Student: One leucine on a helix of our target, glutaredoxin, is surrounded by CDR-H2 side chains of the starting antibody Fv.

The target is: MTFVVYSKDGCPYCTKVEQVLKLAELKHVIYKLDTDYTRQEFYEKFGRGSTFPKVTCDDKTIGGCTETVQYLRENKLV

The starting design is: VH: QVQLVQSGAEVKKPGSSVKVSCKASGYISDFDTLSWVRQAPGQGLEYLGIIIFFIDLTNYNEKFKGRVTITADKSTSTAYMELSSLRSEDTAVYYCARTEDDDTGGGEGLDVWGQGTMVTVSS VL: DVVMTQSPLSLPVTLGQPASISCRSSQSLVDSNRNTLLYWFQQRPGQSPRRLIYKVSNRDSGVPDRFSGSGSGTDFTLKISRVEAEDVGVYYCMQDLRTPYTFGQGTKLEIK

This is the structural model for those sequences.
Amino acid sequence: MTFVVYSKDGCPYCTKVEQVLKLAELKHVIYKLDTDYTRQEFYEKFGRGSTFPKVTCDDKTIGGCTETVQYLRENKLV
Amino acid sequence: QVQLVQSGAEVKKPGSSVKVSCKASGYISDFDTLSWVRQAPGQGLEYLGIIIFFIDLTNYNEKFKGRVTITADKSTSTAYMELSSLRSEDTAVYYCARTEDDDTGGGEGLDVWGQGTMVTVSS
Amino acid sequence: DVVMTQSPLSLPVTLGQPASISCRSSQSLVDSNRNTLLYWFQQRPGQSPRRLIYKVSNRDSGVPDRFSGSGSGTDFTLKISRVEAEDVGVYYCMQDLRTPYTFGQGTKLEIK
């Protein structure tokens, strides 16, 4: 089970979800906008109008920071 | 500015439990954390665990093998640390410390500390 | 666990002279955002620890400018340019990149 965070610089909720995954001791990878992917690739993957962060678990989209916290609780991963 | 006020000193017998409180005054944001750190007499600092205050996410130092439990009461802005199955080597000052979740996303590192709670374990 | 090793463990200093404390980590303290998660604390006799420096080199509010931090990766230094009597105490480095959070052993600073 591996989480992927699609993040960008200057994104407070990106950092918040990173801390959540760290403290939950869950395996995760951080991708950075304009280093690991483009904004076009982001919108192609998550849809136009999507906001940061976006989190996936084993390639399934969970959502942003709030949705990720809820997902962890519902699945008893915290 | 946040201040952390801890409960008073405790004297306990081996095998019992202790529950130390840490009340935060001032504003606490959703992702602020409270950590517990102890210091045995004449010794250094040792991390016990942490809670993200309003989401109840905890992380514990495995050294304590499930003897430590950290909780929070959001209505009173108070965190608690309970240490069970006490031994004489658990005699220490127990500190709570906060990490402010700043809006830059980079703030960690225990910026505010409580006054400490002395816990003495003796038979 | 990330091991934090301080040197020296005891540091007697003549009043008004500089002091230097080393901290080494067993692994890099650089996170995915290029922040280096290394902190310095001062514990005066009978008091709670007080953070002096966050993220290697940033002084907290109210910390005198005679305190400075430097370093990168795994090798860090706290310097006091001119030691004053109020600087007596134990100094700790800490990392919070990985759980459990870990501290150095402490460096006891004394006036000769």

How should I read the trials?

Tutor: Every verdict on binding comes from a prediction of the interface, so structures and outcomes alike are computed, not measured. Numbering is sequential along each chain. Antibody residues carry VH or VL; unprefixed ones, like that leucine, L23, are the target's.

Student: Trial 1 makes VL S32F and VL T99Y. The CDR-L1 serine hydrogen-bonds to E18 and rests against I30, while the CDR-L3 threonine grazes L23 and E25. What happens?

Tutor: Predicted affinity decreases sharply, and no reliable pose emerges. The rings may be too bulky, but neither mutation is tested alone.

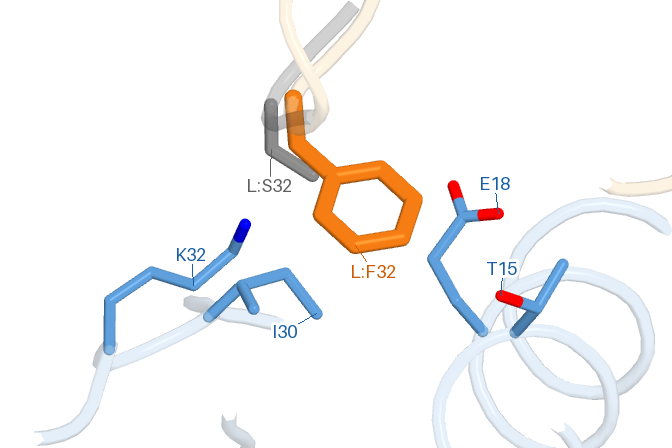
VL S32F near T15, E18, I30 and K32, with the old side chain gray, the new one orange and target residues blue. The close-ups each come from a single predicted structure, whose polar contacts are dashed; the text goes by what most predictions agree on, which may be fewer bonds.

Student: Trial 2 combines VL S32L and VL T99Y with VH D101E, which lengthens a CDR-H3 aspartate salt-bridged to K16.

Tutor: This is a far poorer predicted binder, again without a dependable pose. Both trials share VL T99Y, making it a suspect, though unproven.

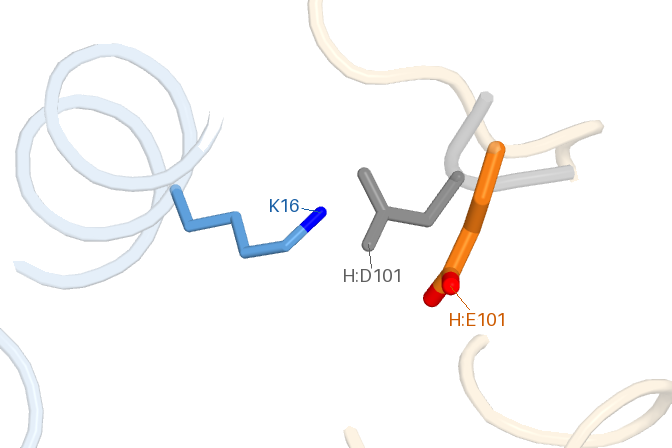
VH D101E beside K16, with the variant laid onto the earlier design's pose.

Student: Trial 3 pairs VL S32V with VH I55N. That CDR-H2 isoleucine touches V69 and has a backbone hydrogen bond with R73.

Tutor: The pair is computed to be strongly unfavorable, and its placement is uncertain. A polar amide plausibly suits V69 less than isoleucine does.

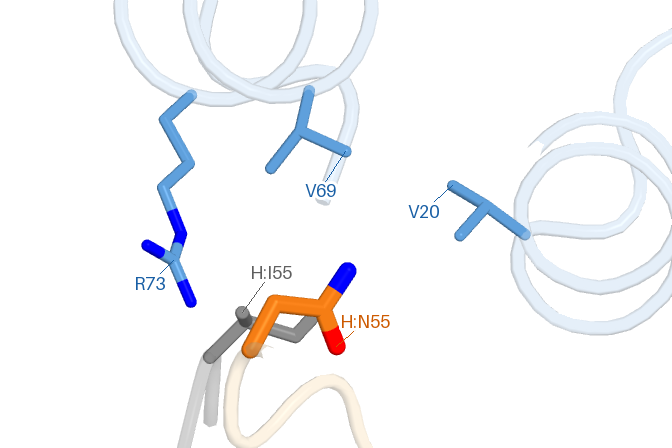
VH I55N with V20, V69 and R73.

Student: Trial 4 brings VH I52L, VH F53L and VL N33H. In CDR-H2, the isoleucine contacts L23 and the phenylalanine has no steady partner. The CDR-L1 asparagine hydrogen-bonds to K32.

Tutor: Predicted affinity increases, and this becomes the working design. VH L52 reaches Q19 and V20 as well as L23, while VL H33 hydrogen-bonds to E18 and lies against it and I30. VH L53 has no steady contact. VH F54 gains V20, though VH F31 and VH D101 lose some packing. Broader coverage of the helix may explain the gain, but no single mutation can take credit.

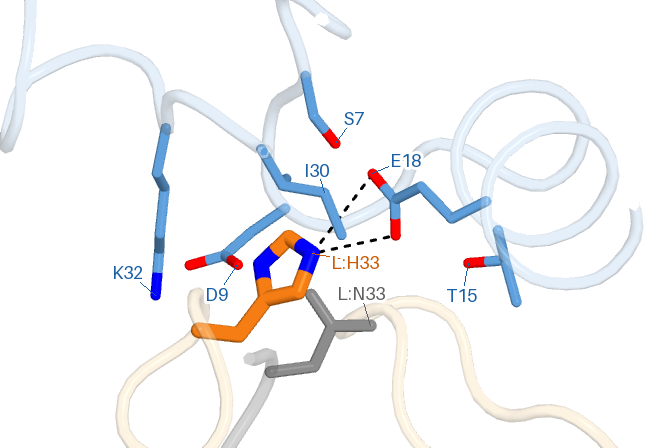
VL N33H among S7, D9, T15, E18, I30 and K32.

Student: Trial 5 makes VH T33L, VH L52R and VH N59E. The CDR-H1 threonine brushes Q19, the leucine covers Q19, V20 and L23, and the CDR-H2 asparagine hydrogen-bonds to E25 and the L23 backbone.

Tutor: The result is a much poorer predicted binder. With no trustworthy pose, I can only infer that arginine suits the hydrophobic patch badly and that glutamate repels E25.

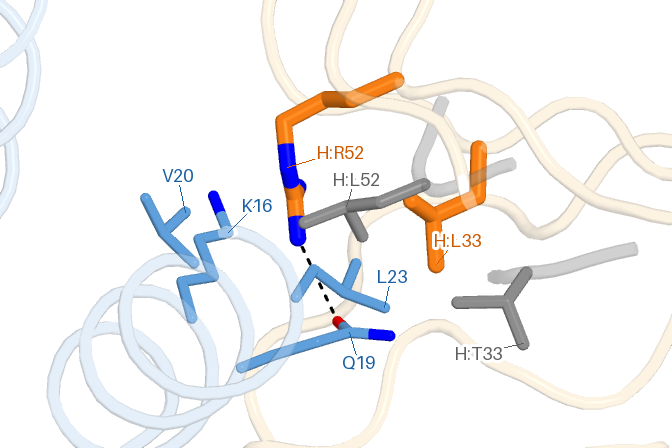
VH L52R and VH T33L with K16, Q19, V20 and L23.

Student: Trial 6 is VH I55N alone. The isoleucine now sits against V20, V69 and R73.

Tutor: Predicted affinity decreases steeply. Asparagine makes a backbone hydrogen bond with R73 but loses the packing, and VH L57 loses A24. Nonpolar bulk appears to be what matters here.

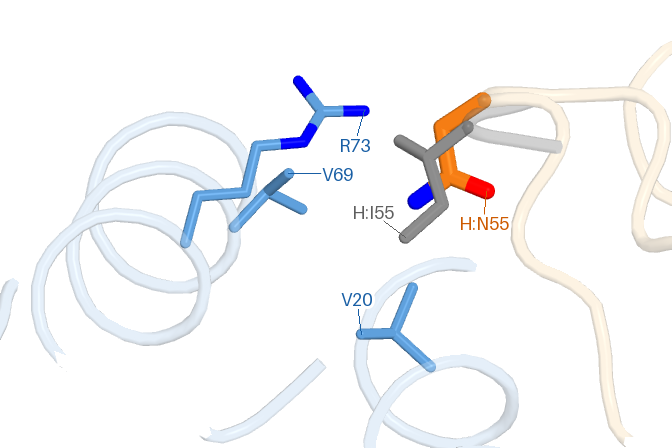
VH I55N facing V20, V69 and R73.

Student: Trial 7 is VH G107L, at a CDR-H3 glycine with no steady target contact.

Tutor: It is computed to be favorable and joins the working design. The leucine has no steady contact here either, although VL H33 gains a backbone hydrogen bond with K32. The contacts don't readily explain the gain; perhaps replacing glycine restricts the loop.

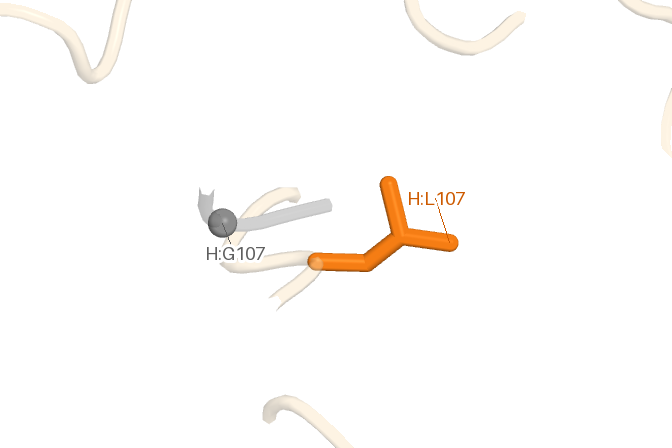
VH G107L, with no target residue close enough to draw.

Student: Trial 8, VH N59G, removes the side chain that leans on L23 and hydrogen-bonds to its backbone and to E25.

Tutor: That gives a far poorer predicted binder. Glycine only skims L23, and both hydrogen bonds vanish. VH F31 gains P12, but VH I55, VH L57 and VH G105 each lose contact. The asparagine probably anchors its loop against the target.

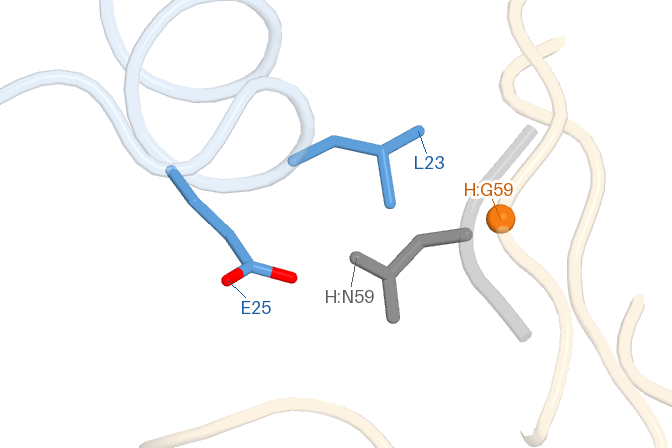
VH N59G beside L23 and E25.

Student: Trial 9 couples VH I55N with VL Y101F. This CDR-L3 tyrosine lies against K22 and hydrogen-bonds to it.

Tutor: Together they are computed to be highly unfavorable. VH N55 again lacks the isoleucine's packing, and phenylalanine touches K22 without the hydrogen bond. Since VH I55N is so costly alone, the hydroxyl's worth remains unclear.

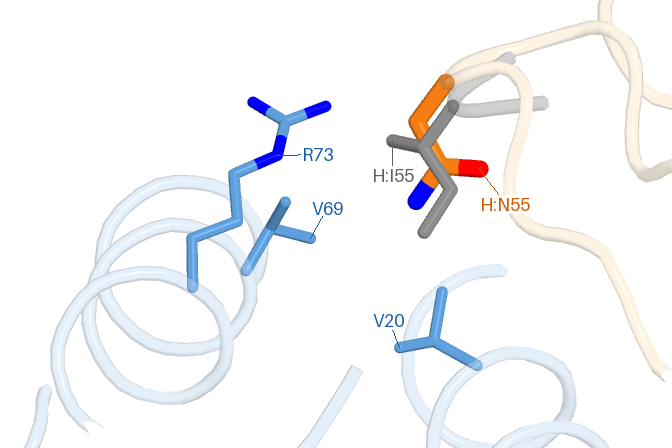
VH I55N near V20, V69 and R73.

Student: Trial 10 introduces charges with VH T33D and VH G106R. The threonine lightly touches Q19, and the CDR-H3 glycine grazes T15.

Tutor: Predicted affinity decreases greatly. Yet VH D33 forms a salt bridge with K16 and a hydrogen bond to Q19, and VH F31 gains contacts. VH R106 merely brushes T15, and VH F54 loses V20. The contacts explain this poorly; stripping water from the new charges may cost more than their pairing repays.

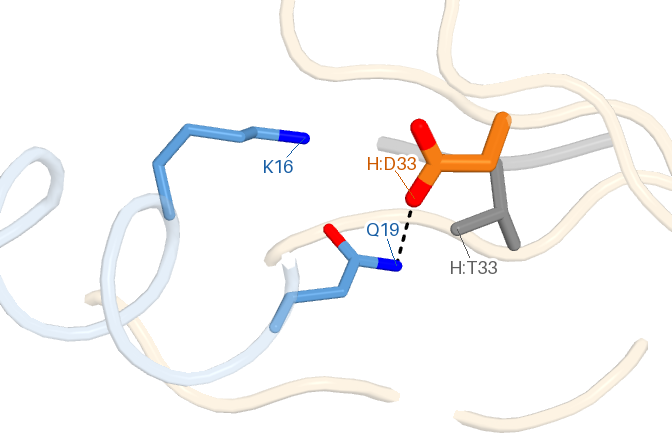
VH T33D with K16 and Q19.

Student: Trial 11 is VH I50R, at a CDR-H2 isoleucine resting on L23.

Tutor: It is a much poorer predicted binder. Arginine still reaches L23 but brings positive charge near K22. The pose shifts, and CDR-L1 loses contacts with I30 and E18. Repulsion is the likely cause.

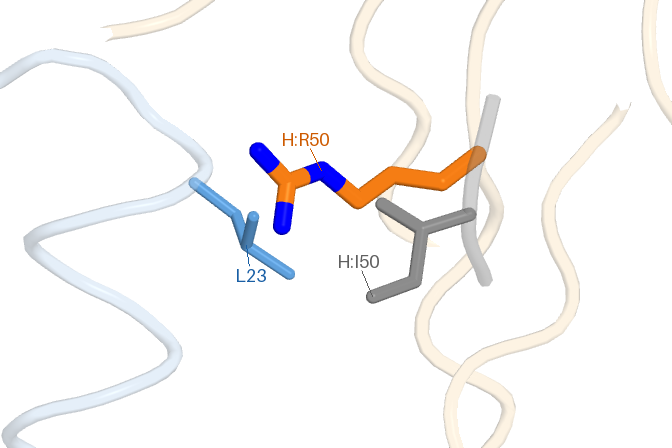
VH I50R beside L23.

Student: Trial 12 makes VL S32V and VL T99V. The serine now just contacts I30, and the threonine skims L23 and E25.

Tutor: This is a better predicted binder, so both enter the working design. VL V32 keeps I30, VL V99 settles against E25, and VH D32 gains a salt bridge with K16. VH F54 loses V69, and VL H33 its bond with K32. Compact valines may fit where larger residues don't, though their contributions aren't separated. Trial 3 also contains VL S32V, but VH I55N could account for that result.

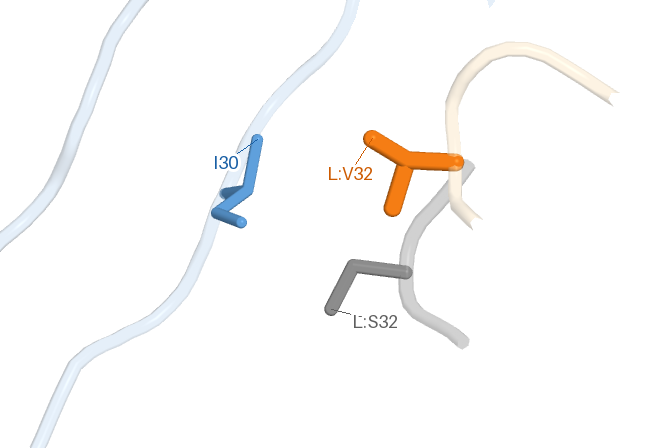
VL S32V beside I30.

Student: Trial 13 tries VH L57I and VH D101L. The CDR-H2 leucine nestles among V20, L23, A24 and V78, and the aspartate pairs with K16.

Tutor: Predicted affinity decreases. VH I57 misses A24. VH L101 touches T15 and K16, but that salt bridge disappears, as does the one from VH D32. Either altered branching or lost charge pairing could be responsible.

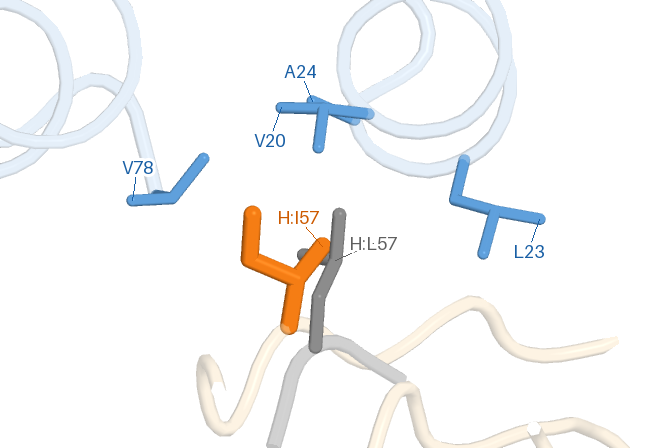
VH L57I among V20, L23, A24 and V78.

Student: Trial 14 joins VH I55N to VH G105N, at a CDR-H3 glycine that has a backbone hydrogen bond with T15.

Tutor: The combination is computed to be very unfavorable. VH N55 retains only V69, and VH N105 loses T15. VH D103 replaces VH D32 in pairing with K16. The missing isoleucine may be explanation enough.

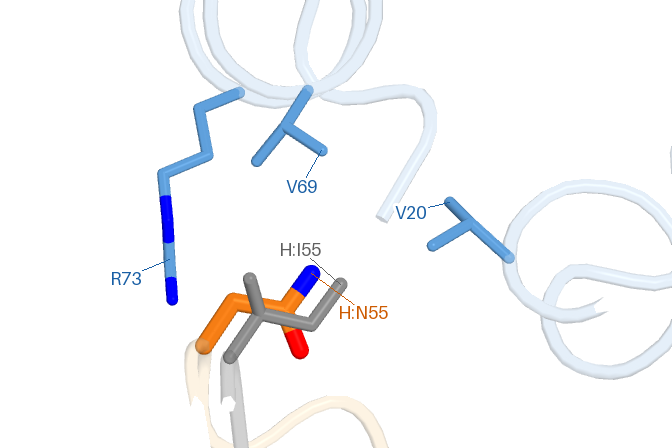
VH I55N alongside V20, V69 and R73.

Student: Trial 15 combines VH I55N and VH G105N with VH T33D, at the threonine grazing Q19.

Tutor: Against the working design, predicted affinity decreases sharply. VH D33 engages K16 and Q19 while VH D32 loses both, so those bonds are apparently traded rather than added. VH N55 keeps only its backbone bond with R73, and VH N105 has no steady partner.

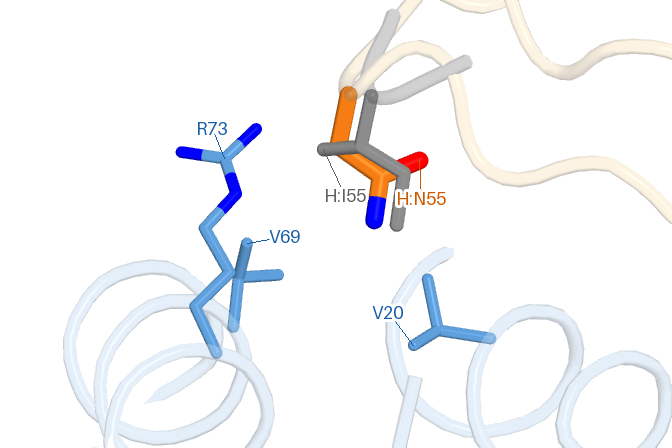
VH I55N shown with V20, V69 and R73.

Student: Which design comes out best overall?

Tutor: The one from trial 12, carrying VH I52L, VH F53L, VH G107L, VL S32V, VL N33H and VL T99V. It is a far better predicted binder than the start, with a confidently modelled interface in which VH L107 does touch T15 and Q19.

Its sequence is: VH: QVQLVQSGAEVKKPGSSVKVSCKASGYISDFDTLSWVRQAPGQGLEYLGIILLFIDLTNYNEKFKGRVTITADKSTSTAYMELSSLRSEDTAVYYCARTEDDDTGGLEGLDVWGQGTMVTVSS VL: DVVMTQSPLSLPVTLGQPASISCRSSQSLVDVHRNTLLYWFQQRPGQSPRRLIYKVSNRDSGVPDRFSGSGSGTDFTLKISRVEAEDVGVYYCMQDLRVPYTFGQGTKLEIK

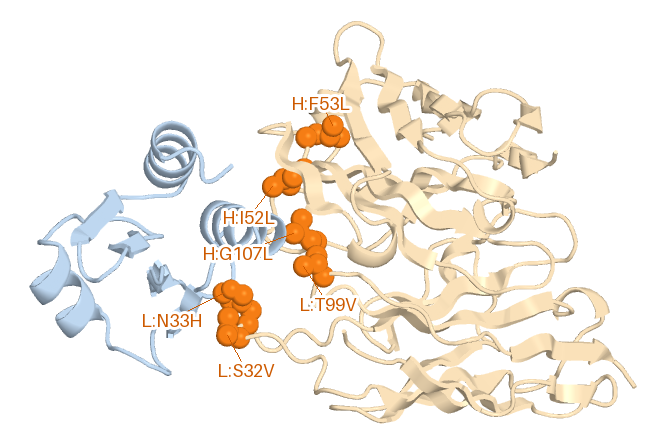
The final complex, with the target pale blue, the binder pale orange and side chains that differ from the start as orange spheres.

Student: So what does this target want from a binder?

Tutor: The predictions favor a hydrophobic CDR-H2, with VH I50, VH L52, VH F54, VH I55 and VH L57 covering the patch formed by V20, L23, A24, V69 and V78. Beside them, the amide of VH N59 bonds to E25 and the L23 backbone. Single mutations give the clearest support for keeping VH I50, VH I55 and VH N59, and for leucine over glycine at VH 107.

Around that core, with less isolated evidence, they favor the acids VH D32 and VH D101 near K16, VL H33 near E18, and compact valines at VL 32 and VL 99. They disfavor polar or charged replacements in the hydrophobic patch, positive charge near K22, removing the VH N59 side chain, and probably bulky residues at the two valine positions. An added salt bridge is no guarantee of higher predicted affinity.